The target is a C40 family peptidase from Acidobacteriota.

Target sequence: MIELYKRFLGLPYTWGGTSSFGYDCSGFTQMLVRRGGVQMPRDAQPQADWEGQQKVEKSGLQSGDLLYFGASAKKITHTGFYIGNGEFIHSTTSDMPVIQISRLDDEKWTKLLVGCRRWKR

Starting nanobody, numbered sequentially rather than by an antibody scheme: QVQLVESGGGLVQAGGSLRLSCAASRSISSFIFMGWYRQAPGKQRELVADIILGTLIFYADSVKGRFTIARDNAKNTAYLQMNSLKPEDTAVYYCNALIISGFGPELWGQGTQVTVSS

Co-folded model of the target and the binder:
């Protein structure tokens, strides 16, 4: 993740440079947050650790908050954009990324949720 | 496939108003975002206003309080109401969107010129 972020530094269109062929999970969240005027790190782990985002509790989630999934807060492997009513939108990291809406109370995602963040907006 | 067509640009005196429209050829209820960029000659394109997932609205600091973005889902159209226009607002304004299916590039309109005379 950090290595991929470093590979994209300095590209002339970095804020949207991954969009022509689809988005990985953190590229998608980065793109959406950029449309709110905020530039956050490229990769999910740096995003979750970034001081530009406040920690929030799951019970206090608001539309636009970021969700981080993984084995632990230090092993984040996926991220998504909360859209309210227990739903989030995200892009998978598979060979053919699929932007989809999922439910946070689905057992698969509940087990993996390790952080919730709110960017300054 | 999906096309975005801007209209409503033109020449206006400083302090005036214009309303830009962006008509989509398909339902906009499935758009991840829909918004407006502008590009002045010799400058980088900048985001002006955006509706993300139909609920989050963002404005560039330079237009807050003067511009209002809205959607009309029944007409598949987004609007940018631009009030208190300044010469610095002179640019080509582009409608921009992304649909939920998400595999293709972001969609762009052809652009509409806004010229604000001092």

All structures and binding effects described here are computed, not measured.

## Mutant 1

Is binding better after L53T+E106K, or not? It is predicted to be much worse. In the starting binder, L53 in CDR2 rests against target F81 and I89, and E106 in CDR3 hydrogen-bonds to target Y23. Threonine offers less nonpolar surface and lysine reverses a charge, so either change could be costly. The mutant has no reliable pose, and the starting design remains the incumbent.

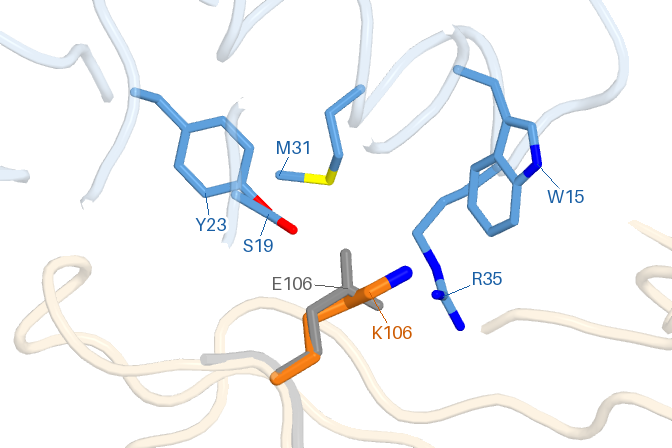
E106K overlaid on the incumbent's pose near target Y23 and M31, with the old side chain gray, the new one orange and target residues blue. Dashes in these pictures mark polar contacts in a single prediction; some don't hold up in repeat predictions, and the text doesn't count them.

## Mutant 2

Does I52F+F103Y show enhanced affinity over the incumbent? No, predicted affinity is greatly diminished. Binder I52 in CDR2 lies against target R35, and binder F103 in CDR3 against target M96. A ring at 52 may crowd the arginine, or the added hydroxyl at 103 may fit poorly, but the mutant cannot be placed confidently enough to tell.

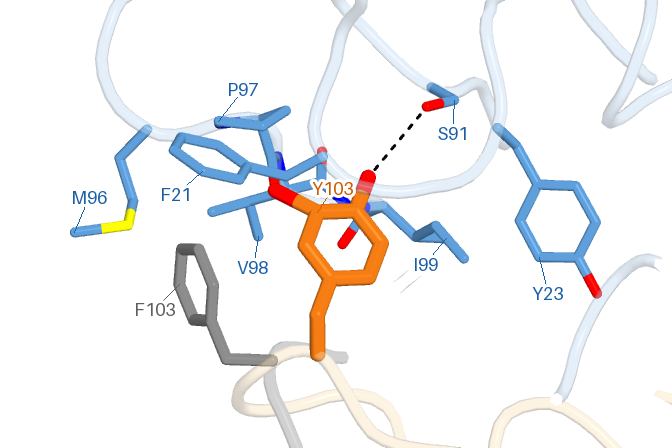
F103Y beside target F21, Y23, M96 and P97.

## Mutant 3

What does F103R+P105E do to the binder's affinity for the target? It raises the predicted affinity, and this mutant becomes the incumbent. In CDR3, R103 meets target G22 and P97 where phenylalanine met M96, and E105 reaches target T18 where proline had no steady partner.

The binder also shifts. Its L53 trades target I89 for L32, its F58 gains target R35, and its I100 gains target I99, while its L56 leaves target F81. Long, flexible, charged side chains may suit these target loops, although neither new residue forms a salt bridge with them and neither can be credited alone.

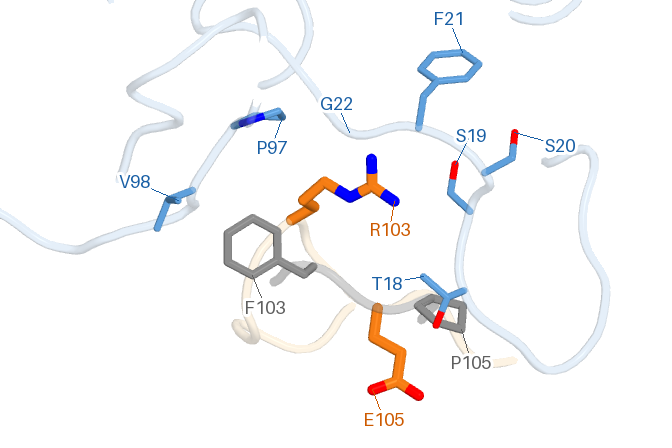
F103R+P105E with target T18, F21, G22 and P97.

## Mutant 4

Is binding better after L53T+G104I? No, it is computed to be far worse. Binder L53 sits on a hydrophobic patch of target L32, F81 and I83, which a small, polar threonine would probably cover poorly. Binder G104 only grazes target I99, but isoleucine there adds bulk and restricts the CDR3 backbone. No dependable pose emerges, and either change could be responsible.

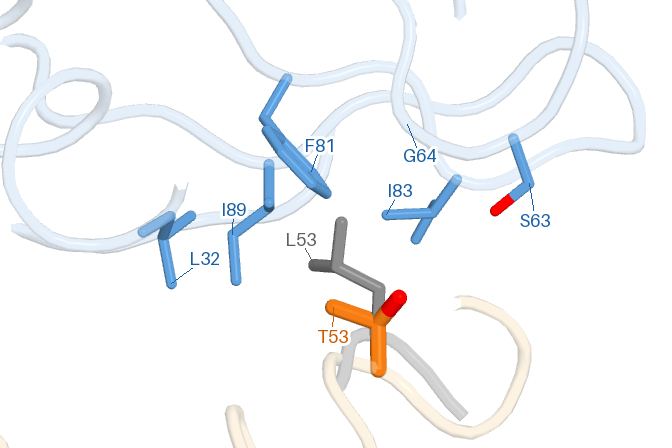
L53T among target L32, F81, I83 and I89.

## Mutant 5

Does T55I enhance affinity over the incumbent? No, modelled affinity is sharply diminished. T55 in CDR2 just brushes target S63, whereas isoleucine presses against it. The pose moves, separating binder I32 from target F28 and I99, and binder L53 from target L32. The larger side chain seems to gain contact with a polar residue at the expense of more valuable hydrophobic packing.

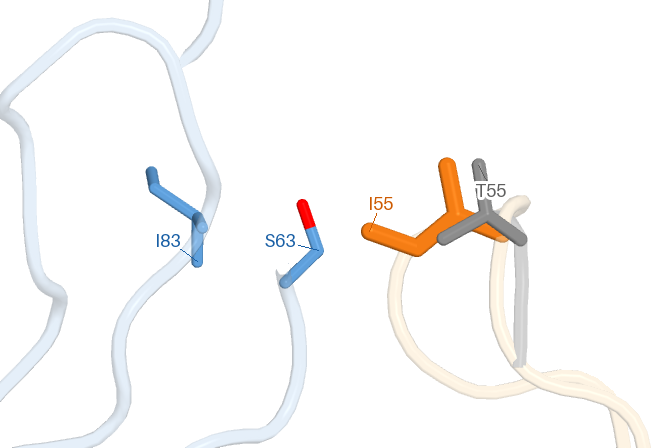
T55I near target S63 and I83, with the incumbent overlaid on the mutant's pose.

## Mutant 6

What does I32T+L53I do to affinity? It lowers the predicted affinity greatly. Binder I32 in CDR1 nestles among target F28, L32, I89 and I99, a nonpolar setting with little to offer a threonine hydroxyl. Isoleucine at binder position 53 stays hydrophobic but presents a different shape to target L32, F81 and I83. The mutant's placement is uncertain, and the two effects cannot be separated here.

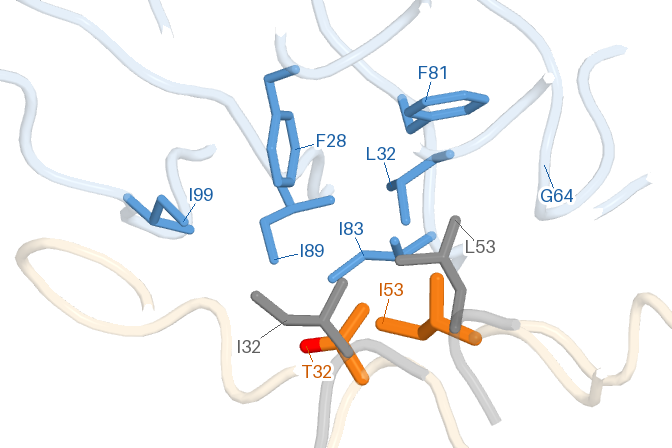
I32T+L53I overlaid on the incumbent's pose, with target F28, L32, F81, I83, I89 and I99.

## Mutant 7

Is binding better after L53I+S101T, or not? It is predicted to be worse. Binder I53 keeps leucine's contacts with target F81 and I83 but misses L32. Neighbouring I52 trades target L32 for F81, and target R35 loses both a hydrogen bond from binder Y37 and packing from binder F58. Position 101 in CDR3 has no steady contact before or after, which points tentatively to the change at 53.

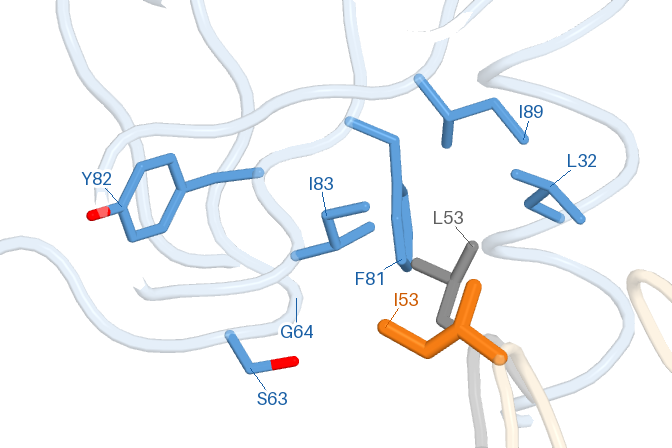
L53I with target L32, F81, I83 and I89.

## Mutant 8

Does G102P show enhanced affinity over the incumbent? No, computed affinity is diminished. G102 in CDR3 makes a backbone-to-backbone hydrogen bond with I99 in a target strand. Proline loses that bond and only skims target P97, V98 and I99, plausibly because it lacks an amide hydrogen and constrains the backbone. Binder F58 also leaves target R35, and binder R103 leaves target G22.

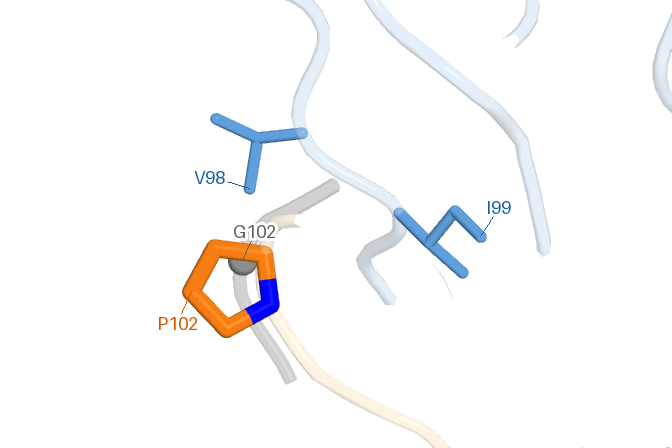
G102P beside target V98 and I99.

## Mutant 9

What does F33S+N96Q do to the binder's affinity? It lowers it steeply in the prediction. F33 in CDR1 covers the helical target residues M31, L32 and R35, while serine offers only a hydrogen bond to R35. In CDR3, Q96 hydrogen-bonds to that arginine just as N96 does.

Binder L98 gains contact with target R35, but binder D50 stops packing against it, and binder I52 and L53 both lose target L32. The missing aromatic ring is a plausible cause, though the longer glutamine may contribute.

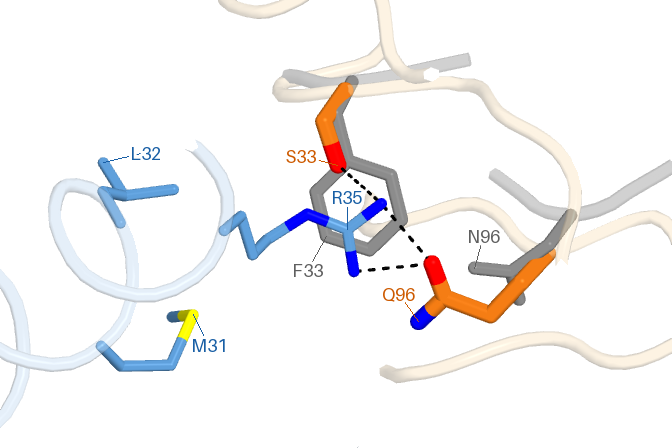
F33S+N96Q with target M31, L32 and R35.

## Mutant 10

Is binding better after R103Y? No, it is modelled as worse. Tyrosine keeps arginine's contact with target P97 but meets target F21 instead of G22. In CDR2, L53 gains target I89 and L56 gains target F81, while I52 loses target L32 and F58 loses target R35. This partly undoes the rearrangement in mutant 3, suggesting that arginine at 103 influences how the whole binder sits.

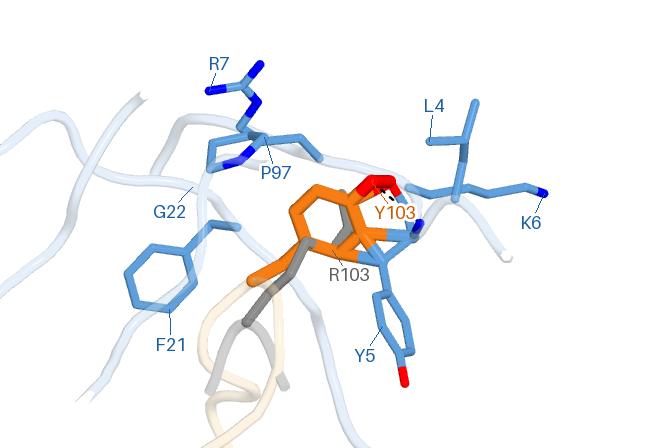
R103Y near target F21, G22 and P97.

## Mutant 11

Does L53I alone enhance affinity over the incumbent? No, predicted affinity is diminished. Binder I53 again holds target F81 and I83 but loses L32. Binder I52 moves from target L32 to F81, binder F58 leaves target R35, and binder I100 leaves target I99. Branching closer to the backbone apparently fits less well in this version of CDR2, which could also account for mutant 7.

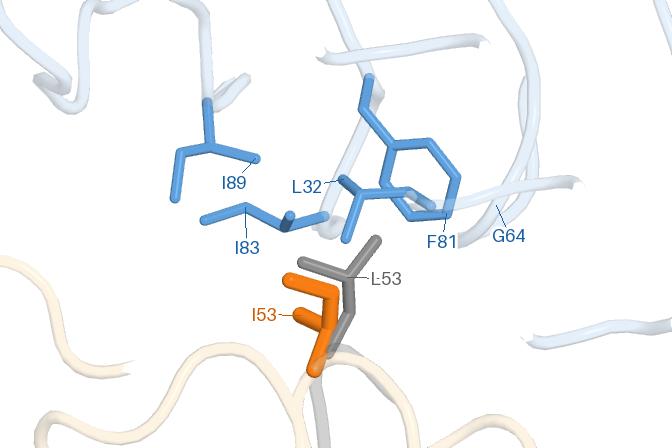
L53I among target L32, G64, F81, I83 and I89.

## Mutant 12

What does D50E do to affinity? It lowers the computed affinity drastically. D50 in CDR2 lies against target R35 and forms a salt bridge with it. Glutamate keeps the charge and adds just one methylene, yet the mutant has no trustworthy pose. The salt bridge probably depends on precise reach as well as charge.

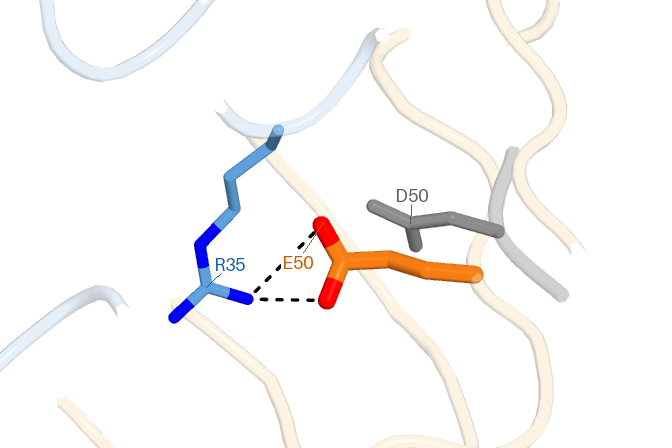
D50E beside target R35.

## Mutant 13

Is binding better after F58Y+L98T, or not? It is expected to be much worse. F58 in CDR2 lies across target R35, G36 and G37, while L98 in CDR3 lightly touches target M31. A ring so close to the target backbone may have no room for a hydroxyl, and threonine may fall short of the methionine. Without a reliable pose, both ideas remain conjecture.

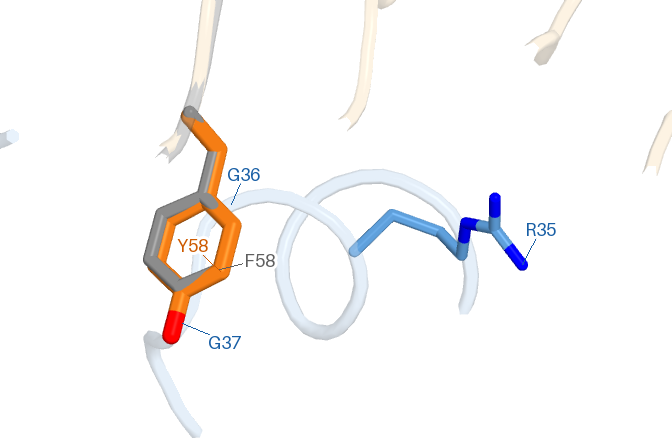
F58Y overlaid on the incumbent's pose, with target R35, G36 and G37.

## Mutant 14

Does G35H+F58W show enhanced affinity over the incumbent? No, predicted affinity is greatly diminished. Binder G35 in CDR1 is only just in contact with target R35, and binder F58 covers target R35 through G37. Both changes add bulk around the same arginine, so crowding is plausible, although the mutant's position is too uncertain to show it.

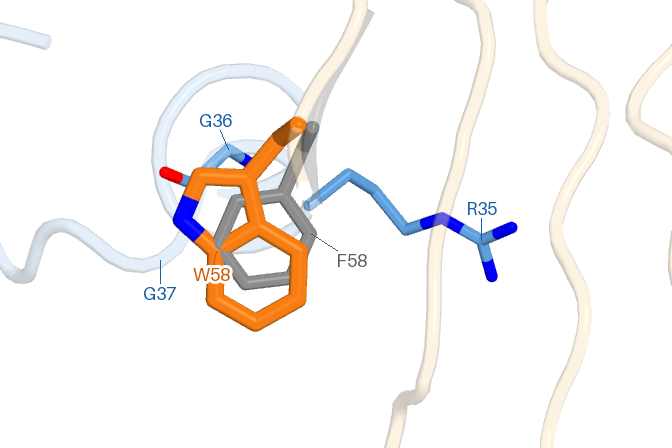
F58W overlaid on the incumbent's pose, beside target R35, G36 and G37.

## Mutant 15

What does L98M do to the binder's affinity for the target? It raises the modelled affinity, and the change joins the incumbent. Where leucine in CDR3 scarcely reaches target M31, methionine settles against it. Its longer, unbranched side chain probably closes a gap while keeping the contact nonpolar. The gain comes even though binder I100 loses target I99 and binder E105 loses target T18.

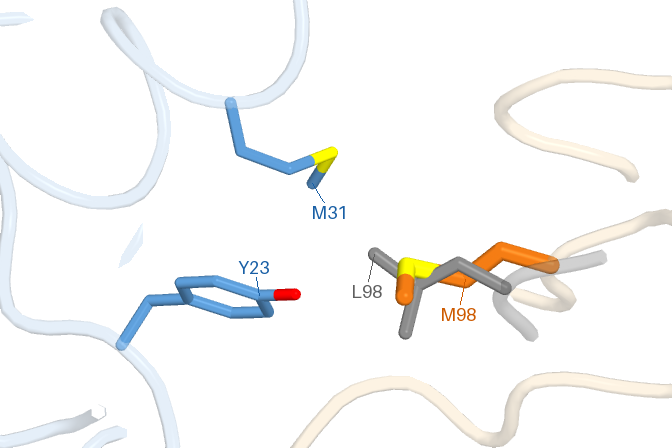
L98M with target Y23 and M31.

## Mutant 16

Is binding better after D50E+F58Y? No, it is predicted to be far worse. The changes alter both binder D50's salt bridge to target R35 and binder F58's ring over target R35 through G37, and no convincing pose results. D50E alone is very costly in mutant 12, so this says little about tyrosine itself.

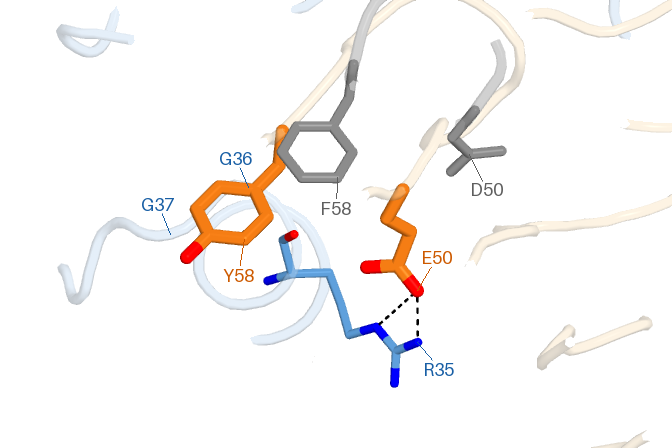
D50E+F58Y with target R35, G36 and G37.

## Mutant 17

Does I32F+I100N enhance affinity over the incumbent? No, computed affinity is severely diminished. Binder I32 fits among target F28, L32, I89 and I99, and binder I100 in CDR3 also leans on target I89. Phenylalanine may overfill that space, while asparagine brings a polar amide to a nonpolar surface. The mutant cannot be positioned reliably, and neither change is tested alone.

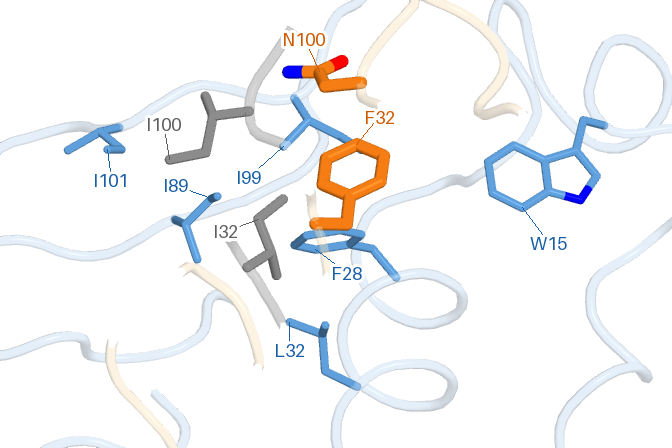
I32F+I100N among target F28, L32, I89 and I99.

## Mutant 18

What does L53I+T55D do to affinity? It raises the predicted affinity, and both changes are kept. Binder I53 contacts target I83 and I89, where leucine met L32, F81 and I83. Binder T55, which by now hydrogen-bonds to target S63, gives way to an aspartate with no steady target contact. Instead, S63 gains a hydrogen bond with the backbone of binder G54 and packing from binder L56.

Binder I52 gains target F81, although it and binder F33 lose target L32, and binder F58 loses target R35. Since L53I alone is unfavorable in mutant 11, aspartate may reshape CDR2 in a way that accommodates isoleucine. However, T55D is never tested alone, and M98 is now present too.

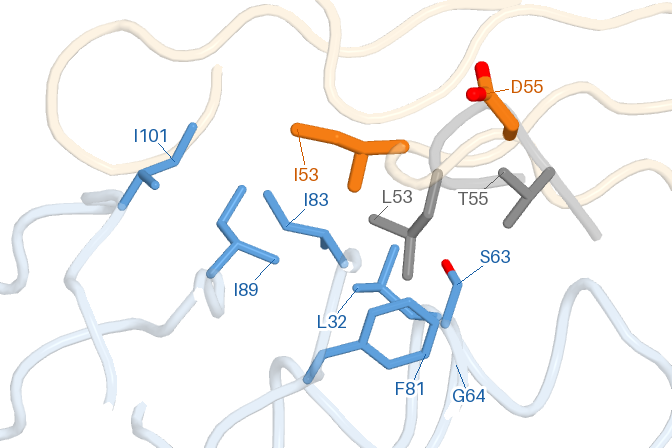
L53I+T55D with target S63, F81, I83 and I89.

## The resulting design

The best design is mutant 18, which carries L53I+T55D+L98M+F103R+P105E and is predicted to bind far better than the starting nanobody.

Final sequence: QVQLVESGGGLVQAGGSLRLSCAASRSISSFIFMGWYRQAPGKQRELVADIIIGDLIFYADSVKGRFTIARDNAKNTAYLQMNSLKPEDTAVYYCNAMIISGRGEELWGQGTQVTVSS

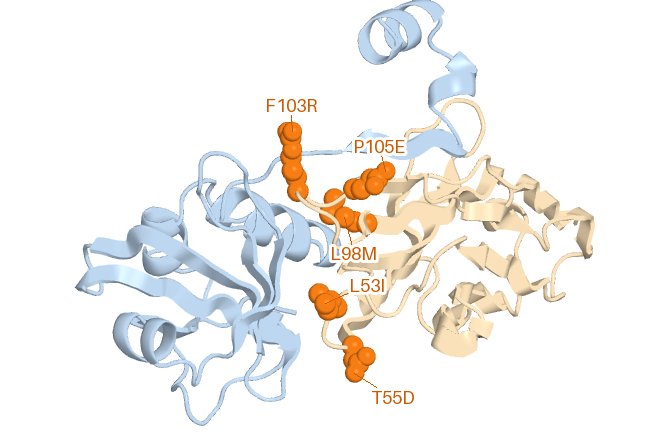
The whole final complex, with the target pale blue, the binder pale orange and the side chains that differ from the start as orange spheres.

## What this target wants

The predictions favor a close fit around target R35, with a salt bridge from binder D50, a hydrogen bond from binder N96, and packing from binder F33, L47 and I52. Nearby, they favor keeping binder F58 against target G36, W119 and R121, and a flexible methionine at 98 against target Y23 and M31.

The target's hydrophobic surface of F28, F81, I83, I89 and I99 appears to suit aliphatic side chains, supplied by binder I32, I52, I53, L56 and I100. At binder position 53, leucine is preferred in the single comparison, and isoleucine comes out ahead only alongside D55 and M98. Binder glycines 54 and 102 provide backbone hydrogen bonds to target S63 and I99. At binder position 103, beside target G22, arginine is favored over tyrosine when E105 is present.

The clearest things to avoid in the binder, each predicted to weaken binding on its own, are a longer acid at 50, isoleucine at 55 and proline at 102. Polar replacements at 32, 33, 53, 98 and 100, and bulkier residues at 32, 35, 52 and 58, also look unfavorable, but that evidence comes only from paired changes.